# Redesigning a three-helix minibinder against a RES domain-containing protein

The surface covered here is a strongly basic patch of strands and loops, crowded with arginines and histidines and broken up by a lysine, a proline, a tyrosine and a single glutamate. It belongs to a RES domain-containing protein from Streptosporangiaceae. No laboratory measurement enters this account: the structures and the effects on binding are all computed predictions.

Target sequence: MGRHDPPVDYDGHPHALLLPAGSVLWRVHSRHRPAEAFKPYRREYALGRFDGGDDDPYGTLYLASDEVTAVAEVLMRGLPYGRTGHRFVPYDAVRGRRLSAVRVTAELRLIDLVRGAALGAVCQDDWLIYCAESEFDKTRRWASWLRAQDGLAAGMMWTTRRNLVNRSVVLFADRGAALEPASLPAVDLDSGPGLDWLNEHLRQFRTSVNRPGPAW

Starting binder (90 residues): MSEKSEKEFLKKIAEELIEEILELIEEILEIIKKHKDADFEKMADEVEEMIEVLEKFEKELESGGLSIKELKAMIKVLRKFIRKLFFFLY

The predicted pose of the binder on its target:
Amino acid sequence: MGRHDPPVDYDGHPHALLLPAGSVLWRVHSRHRPAEAFKPYRREYALGRFDGGDDDPYGTLYLASDEVTAVAEVLMRGLPYGRTGHRFVPYDAVRGRRLSAVRVTAELRLIDLVRGAALGAVCQDDWLIYCAESEFDKTRRWASWLRAQDGLAAGMMWTTRRNLVNRSVVLFADRGAALEPASLPAVDLDSGPGLDWLNEHLRQFRTSVNRPGPAW
Amino acid sequence: MSEKSEKEFLKKIAEELIEEILELIEEILEIIKKHKDADFEKMADEVEEMIEVLEKFEKELESGGLSIKELKAMIKVLRKFIRKLFFFLY
């Protein structure tokens, strides 16, 4: 309970990471939008760990350090193991989804939530980056507070929950991150080759994607 | 808050959600006009079903006979529609 609210009399400063221009990040997104397009704030769809809120309604873009992390963070969320110790992603979770690379075109300043000392610098611990979705109303309040402590930060970086040692990034739509589509092949995750790719790379997590039936 | 005041507040929320859903539907229909595959045809069918539900909800809201429980249930359905449409778009 004591980690629920940011401190009112904070006298510290968040640590920062600099992500170089030319860095490539990965995203699972609707194929009807460019990979670098921010999701606008909507009260009814602001469900992410560090999404905005009514008091701070910024749009977001979530990215991963690599392809496997991008799909793992999206597809394995809340996915329980079955009786055989295996997990199945429903096909509807990949329908219309594309895995794409985004290139950072100017250096990005990010709030450091990767290192234990960096979390400590903002009065936090692993709860901030690993708590369950039922607590995301609280982590969203923390995100609003964190970005207020560093107005130059384009976003935040942390160690991913579902593919440890790799990185997740959130960018804030109002901070002017310079992005472009990368010249790397995209994967339509609902295609035959896309499903083959997913099942090849998710096998290490005892996870596979259900293929669609023979109908429409 | 009085029961009458709470009902008017919930009614306003439902009406705003319906308006937002209709805006998302217009955007999706523009995308569907530009694309022709089976997944878009399924989305078009789902959108038609949503429109029918929205029309029913609008008539129920105009009647003024909904309880607070019924208004909350309607809002839950409307929020589910928004999430589905937003998932398709983003």
């Amino acid at each position: 309970m004591g980690r629920h609210d940011p401190p009112v009399d904070y006298d510290g400063h968040p640590h920062a990471l600099l992500l170089p221009a030319g860095s490539v990040l990965w995203r699972v997104h609707s194929r009807h939008r460019p990979a670098e397009a921010f999701k606008p704030y909507r009260r009814e769809y602001a469900l992410g760990r560090f999404d905005g809120g009514d008091d701070d309604p910024y749009g977001t873009l979530y990215l991963a350090s690599d392809e496997v992390t991008a799909v793992a963070e999206v597809l394995m969320r809340g996915l329980p193991y079955g009786r055989t110790g295996h997990r199945f992603v429903p096909y509807d979770a990949v329908r219309g989804r594309r895995l794409s690379a985004v290139r950072v075109t100017a250096e990005l300043r990010l709030i450091d939530l990767v290192r234990g000392a960096a979390l400590g610098a903002v009065c936090q611990d692993d709860w901030l980056i690993y708590c369950a979705e039922s607590e995301f109303d609280k982590t969203r309040r923390w995100a609003s507070w964190l970005r207020a402590q560093d107005g130059l930060a384009a976003g935040m970086m942390w160690t991913t929950r579902r593919n440890l040692v790799n990185r997740s990034v959130v960018l804030f739509a109002d901070r002017g991150a310079a992005l472009e589509p990368a010249s790397l092949p995209a994967v339509d995750l609902d295609s035959g080759p896309g499903l083959d790719w997913l099942n090849e790379h998710l096998r290490q997590f005892r996870t596979s994607v259900n293929r669609p039936g023979p109908a429409w | 808050m009085s029961e009458k005041s709470e009902k008017e507040f919930l009614k306003k929320i439902a009406e705003e959600l319906i308006e937002e859903i209709l805006e998302l539907i217009e955007e999706i229909l523009e995308i569907i006009k530009k694309h022709k595959d089976a997944d878009f045809e399924k989305m078009a069918d789902e959108v038609e079903e949503m429109i029918e539900v929205l029309e029913k909800f609008e008539k129920e809201l105009e009647s003024g006979g909904l309880s607070i429980k019924e208004l909350k249930a309607m809002i839950k359905v409307l929020r589910k529609f928004i999430r589905k449409l937003f998932f398709f778009l983003y």

In the starting model, three parts of the binder meet the target. Helix 1 sets L17 against the target's E44 and pairs E20 with R42 and E27 with R33. Helix 2 places D39 by R31 and F40 by H32. Helix 3 and the C-terminal tail, from R79 to Y90, cover E44, Y45, K39, P40 and the strand residues S30 and R97. Each mutant below is compared with the running best, which at first is this design.

## 1. R79K/F87G/F88N/Y90W

This mutant changes three helix 3 residues and the tail residue Y90. It is computed to be about neutral, so the running best stays as it is. K79 still lies against the target's E44 but loses the salt bridge. G87 keeps its backbone H-bond to R97 without the ring that rested on A93 and R97, and N88 makes only slight contact. W90 covers more of the target, adding A37 and F38, but gives up H-bonds to S30 and R33. Gains and losses plausibly offset each other.

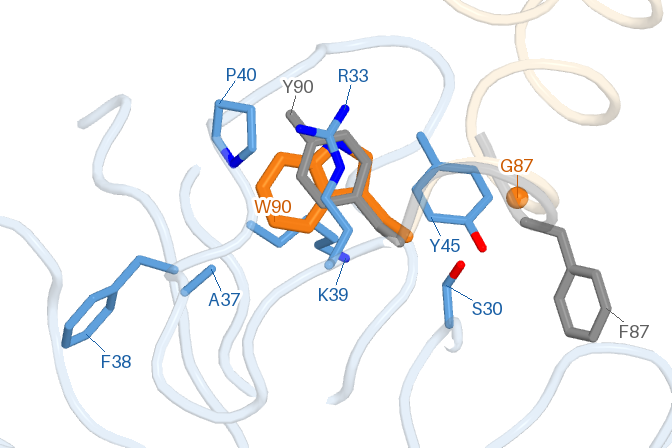
Close-up of Y90W and F87G near target residues S30, R33, A37, F38, K39, P40 and Y45, with the old side chain gray, the new one orange and the target blue. Each close-up shows one of several predicted models, with close polar atoms joined by dashes; the text counts only contacts that most of the models share.

## 2. E16G/F40S/Y90F

Here the changes fall on helix 1, helix 2 and the tail. Together they are expected to enhance affinity, and this mutant becomes the running best. E16 has no steady target contact before or after. S40 loses most of F40's contact with the target's H32. F90 drops the tyrosine's H-bond to R33 but still covers R33, K39 and P40 and keeps its backbone H-bonds to S30 and R97. Binder D37 also gains a salt bridge with R31. The contacts do not show which change matters most.

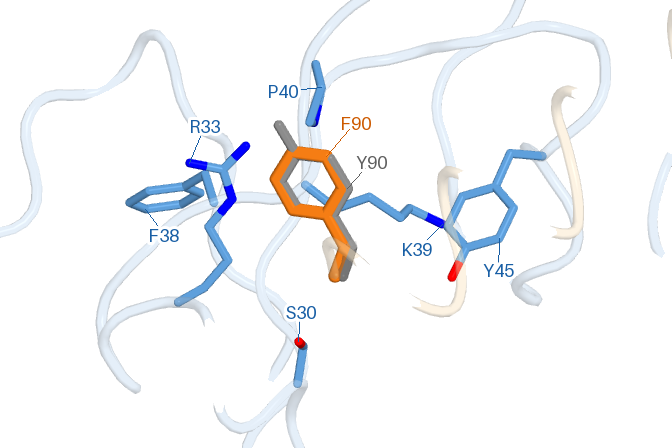
Close-up of Y90F near target residues S30, R33, F38, K39, P40 and Y45.

## 3. A38D/R83Q

One change is on helix 2, the other on helix 3. The pair is computed to be favorable and is carried forward. A38 touches nothing steadily, whereas D38 forms a salt bridge with the target's R95. R83 makes only light contact with E44 and Y45; Q83 H-bonds to the backbone of E44 and rests on Y45. A new acid facing an arginine is a likely contributor, though the two changes are not tested apart.

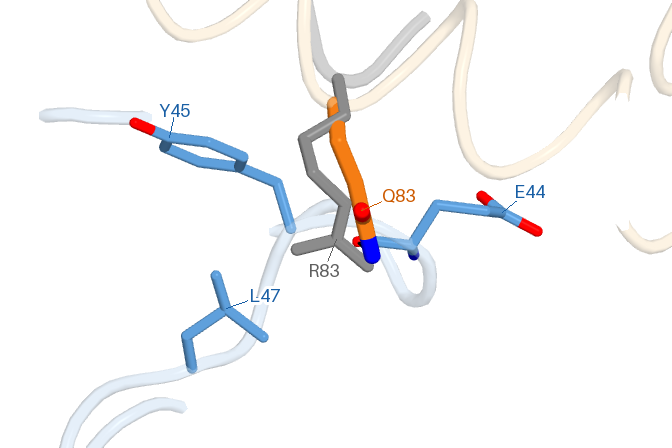
Close-up of R83Q near target residues E44, Y45 and L47.

## 4. E20N/D39N/L89Q

These changes touch all three helices. The mutant is expected to reduce affinity severely, and the running best stays. In it, E20 pairs with the target's R42, D39 H-bonds to H32 and lies against R95 and G96, and L89 H-bonds to R33 through its backbone. For the mutant, the model settles on no reliable placement, so there are no new contacts to read. Losing acidic charge beside a basic surface may contribute, but no single change can be blamed.

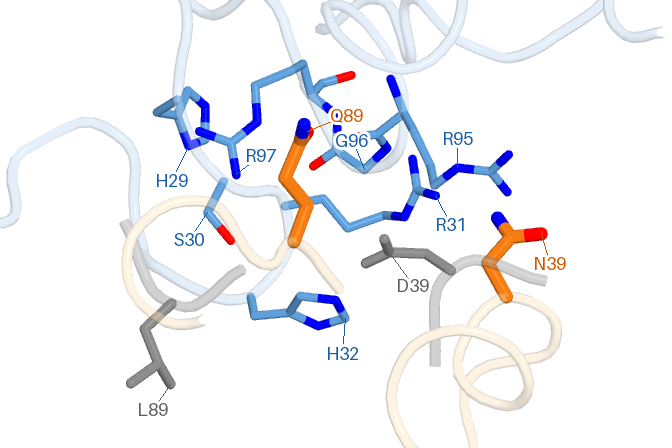
Close-up of D39N and L89Q, laid onto the earlier design's pose, near target residues H29, S30, R31, H32, R95, G96 and R97.

## 5. E27K/D38P/F88L

Again each helix carries one change. The result is computed to be strongly unfavorable, and the mutant is dropped. E27 and D38 hold salt bridges with the target's R33 and R95, while F88 lies on H32 and H-bonds to S30 through its backbone. No dependable binding mode is predicted for the mutant. E27K would set a positive charge facing R33, a plausible part of the problem.

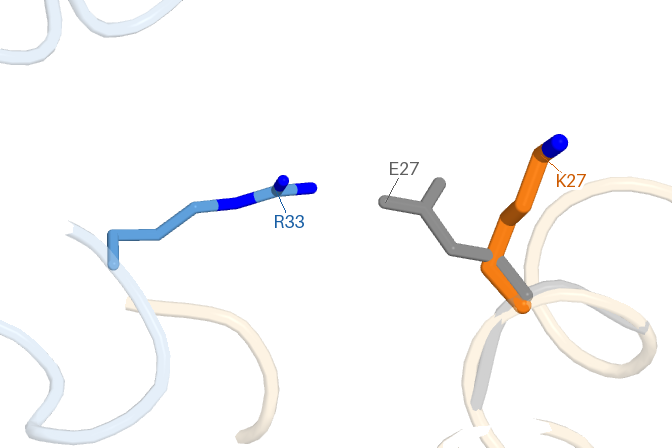
Close-up of E27K, laid onto the earlier design's pose, near target residue R33.

## 6. D39Y/F87Y/F88I

This mutant combines one helix 2 change with two on helix 3. A large loss of affinity is expected, so the running best is kept. D39 sits among the target's H32, R95 and G96, F87 rests on Y45 and R97, and F88 covers H32. The predicted complex loses its definition once all three change. The old contacts show what is at stake, not which change does the harm.

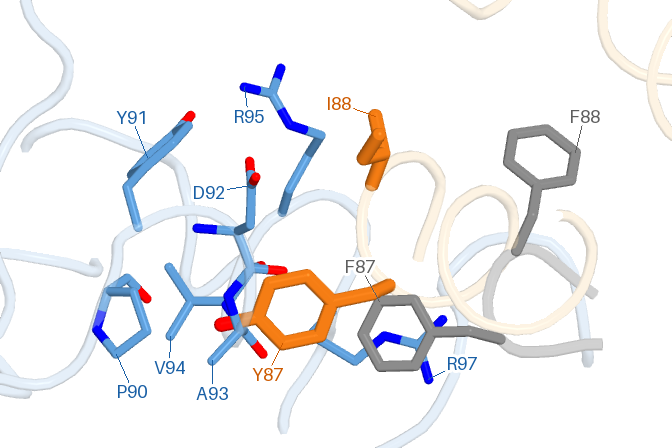
Close-up of F87Y and F88I, laid onto the earlier design's pose, near target residues P90, Y91, D92, A93, V94, R95 and R97.

## 7. D39L/F88H/F90Y

Helix 2, helix 3 and the tail change here, the last going back to the starting tyrosine. The mutant is computed to be highly unfavorable and is not carried forward. It puts at risk D39's H-bond to the target's H32, F88's cover of that same histidine, and F90's contact with R33, K39 and P40. No trustworthy pose emerges. Since Y90 is accommodated in the starting model, tyrosine alone is not an obvious explanation, and the contacts leave the cause open.

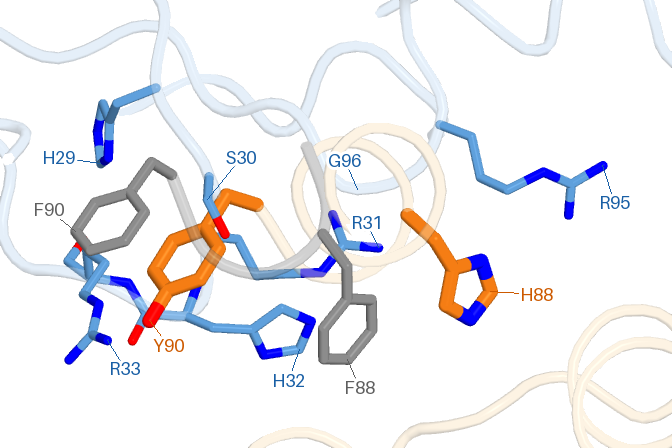
Close-up of F90Y and F88H, laid onto the earlier design's pose, near target residues H29, S30, R31, H32, R33, R95 and G96.

## 8. E20V

This is a single change on helix 1. On its own it is expected to reduce affinity greatly, and the running best stays. E20 forms a salt bridge with the target's R42, which valine, having no charge, cannot do. The model no longer places the binder with any certainty. In this background, losing that charge is the likely reason.

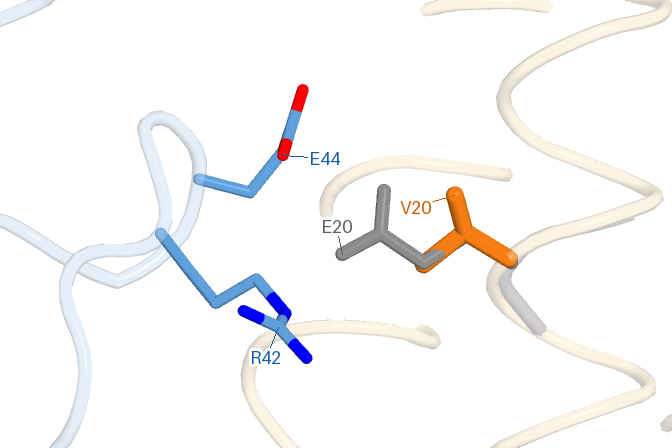
Close-up of E20V, laid onto the earlier design's pose, near target residues R42 and E44.

## 9. R79M/L89G/F90L

Two changes lie on helix 3 and one on the tail. Together they are computed to be very unfavorable, and the mutant is set aside. R79 pairs with the target's E44, L89 offers a backbone H-bond to R33, and F90 covers R33, K39 and P40. With all three altered, no reliable interface is predicted. Leucine at 90 lacks an aromatic ring to lay over that patch, which may be part of the cause.

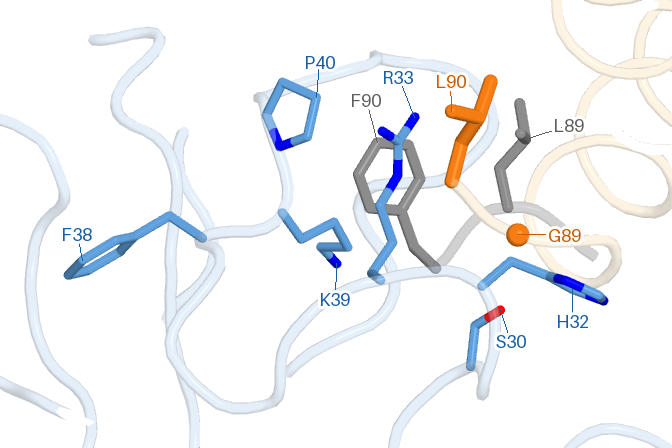
Close-up of F90L and L89G, laid onto the earlier design's pose, near target residues S30, H32, R33, F38, K39 and P40.

## 10. F86E

This single change is on helix 3. It is expected to enhance affinity, and it gives a new running best. F86 lies against the target's P40, R42 and Y45. E86 keeps contact with Y45, forms a salt bridge with K39 and H-bonds to the backbone of A46. F90 loses its backbone H-bond to R97, so the gain is not free. An acid meeting a lysine is the likely benefit, and here the effect belongs to one change.

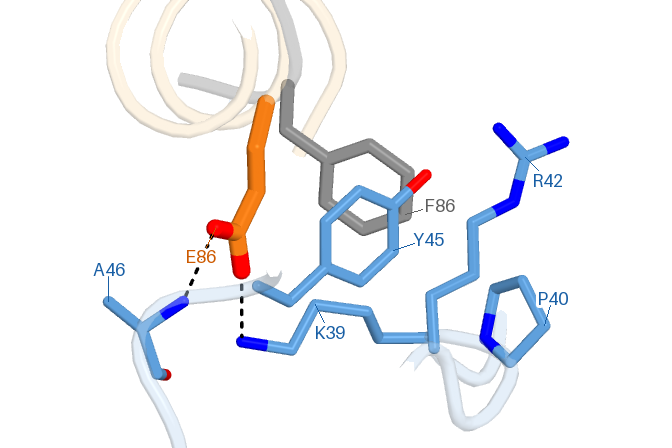
Close-up of F86E near target residues K39, P40, R42, Y45 and A46.

## 11. D39E/I82V/L89F/F90L

One helix 2 change joins two on helix 3 and one on the tail. The mutant is computed to be strongly unfavorable, leaving the running best in place. D39 now pairs with the target's R31 as well as H-bonding to H32, I82 rests on E44 and Y45, and F90 covers R33, K39, P40 and Y45. The mutant has no dependable pose. F90L again removes the tail's aromatic ring, a possible factor among four.

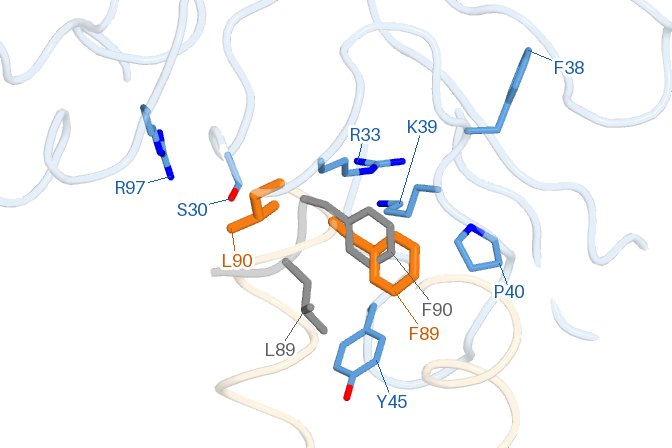
Close-up of F90L and L89F near target residues S30, R33, F38, K39, P40, Y45 and R97.

## 12. E27Q/D39N/R79H/I82F

The four changes span all three helices. They are expected to cut affinity sharply, so none is kept. E27, D39 and R79 hold salt bridges with the target's R33, R31 and E44, and I82 lies on E44 and Y45. The prediction finds no stable arrangement for the mutant. Glutamine and asparagine are neutral, so two acids facing arginines are lost at once, which may explain much of it.

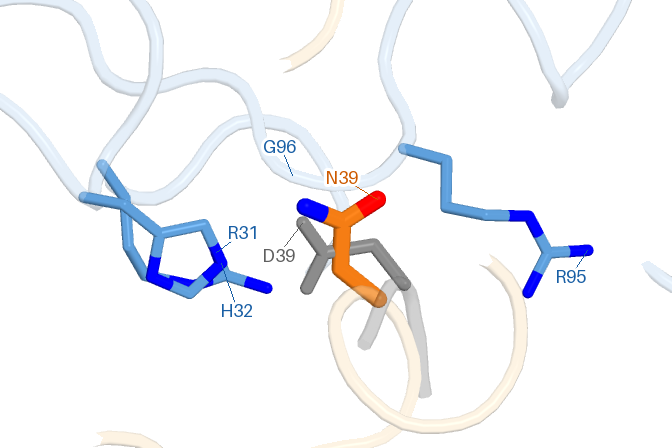
Close-up of D39N near target residues R31, H32, R95 and G96.

## 13. E27M/I31M/K42M/Q83I

Two helix 1 residues change, with one each on helices 2 and 3. This mutant is computed to be highly unfavorable and goes no further. E27 pairs with the target's R33, I31 rests on H32, K42 lies along R95 despite the like charge, and Q83 makes light contact near Y45. No consistent binding mode is predicted. Methionine at 27 cannot pair with R33, a plausible contributor.

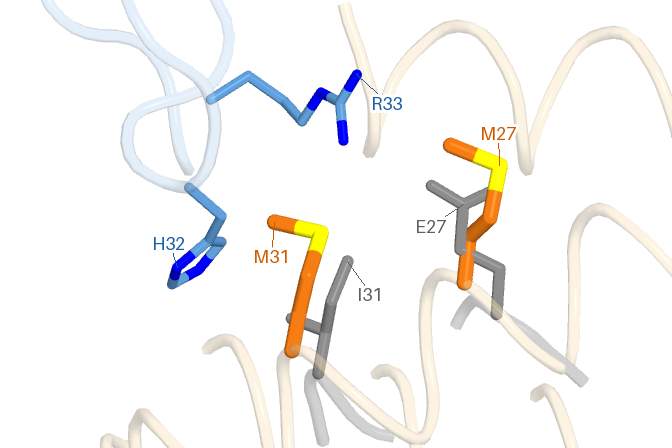
Close-up of I31M and E27M near target residues H32 and R33.

## 14. E20V/L22E/D39A

Two changes are on helix 1 and one on helix 2. As a set they are expected to enhance affinity, and the mutant becomes the running best. E20 pairs with the target's R42 but sits near the like-charged E44; V20 lies against both. D39 gives up its contacts with R31 and H32, and A39 touches only R95, while S40 gains an H-bond to H32. E22 has no steady contact. Relief from E44 may help, but why E20V is tolerated here and not alone remains unclear.

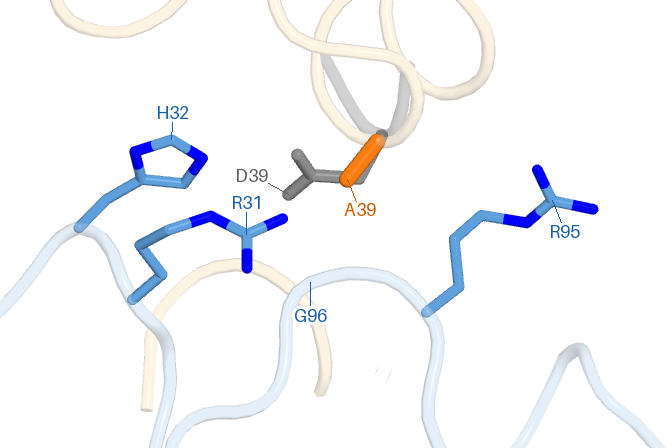
Close-up of D39A near target residues R31, H32, R95 and G96.

## 15. I13Q/L24M/I28A/H35N

Three changes sit on helix 1 and one in the loop before helix 2. The combination is computed to be favorable and is carried forward. M24 rests on the target's Y45 as L24 does, and N35 stays against H32 as H35 does. Positions 13 and 28 have no steady target contact in either version. The contacts therefore do not explain the gain.

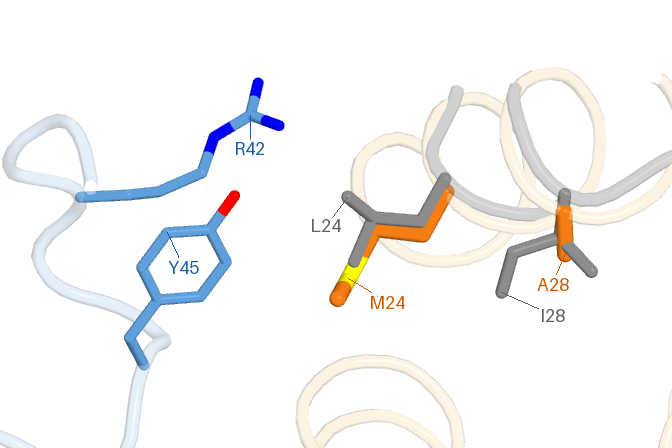
Close-up of L24M and I28A near target residues R42 and Y45.

## 16. L17A/K42T/R79E

Each helix carries one change. The mutant is expected to reduce affinity, and the running best stays. A17 exchanges L17's contact with the target's E44 for contact with Y45, including a backbone H-bond. T42 H-bonds to R95, where K42 only lies alongside it. E79 has no steady contact, and its negative charge near E44 is a plausible drawback.

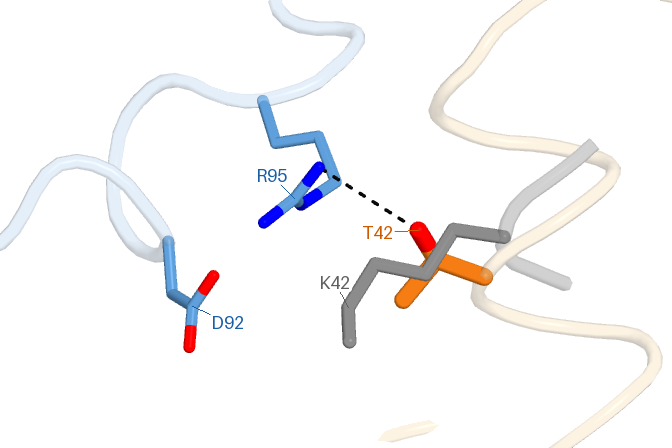
Close-up of K42T near target residues D92 and R95.

## The overall best

The best design is the mutant from trial 15, computed to be far more favorable than the starting binder.

Final binder: MSEKSEKEFLKKQAEGLIEVIEEMIEEALEIIKKNKDDASEKMADEVEEMIEVLEKFEKELESGGLSIKELKAMIKVLRKFIQKLEFFLF

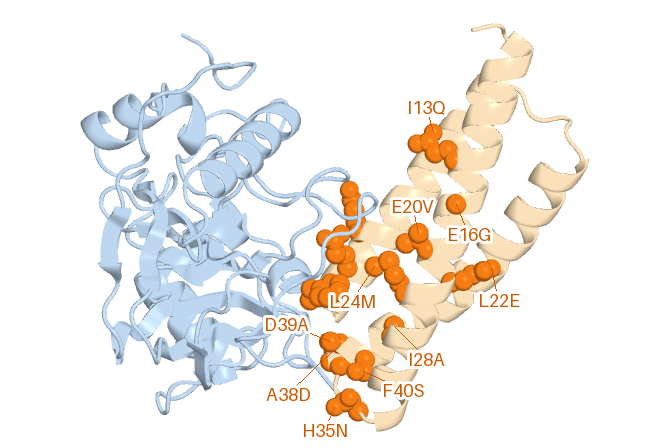
The whole final complex, with the target pale blue, the binder pale orange and the side chains that differ from the start shown as orange spheres.

## What this target wants from a binder

The predictions favor acids placed opposite the target's basic residues. E86 facing K39 has the clearest support, because F86E is tested alone. D38 facing R95 arrives alongside R83Q, so its share is less certain. E27 facing R33 is best left acidic: lysine, glutamine and methionine all appear in strongly unfavorable mutants, though never alone.

Acid is not the answer everywhere. At 20, valine fails alone but is accepted with L22E and D39A after F86E is in place. At 39, alanine is accepted in that same set, while asparagine, tyrosine, leucine and glutamate occur only in failing combinations. Both positions depend on their background.

At 90, an aromatic side chain is favored over R33, K39 and P40. Phenylalanine arrives in an improved mutant and leucine fails twice, always with other changes present. F88 is best kept over H32, since none of its replacements appears in an improved mutant. Near E44, the predictions favor keeping L17 and a basic residue at 79, and avoiding an acid there, though these too are tested only in combination.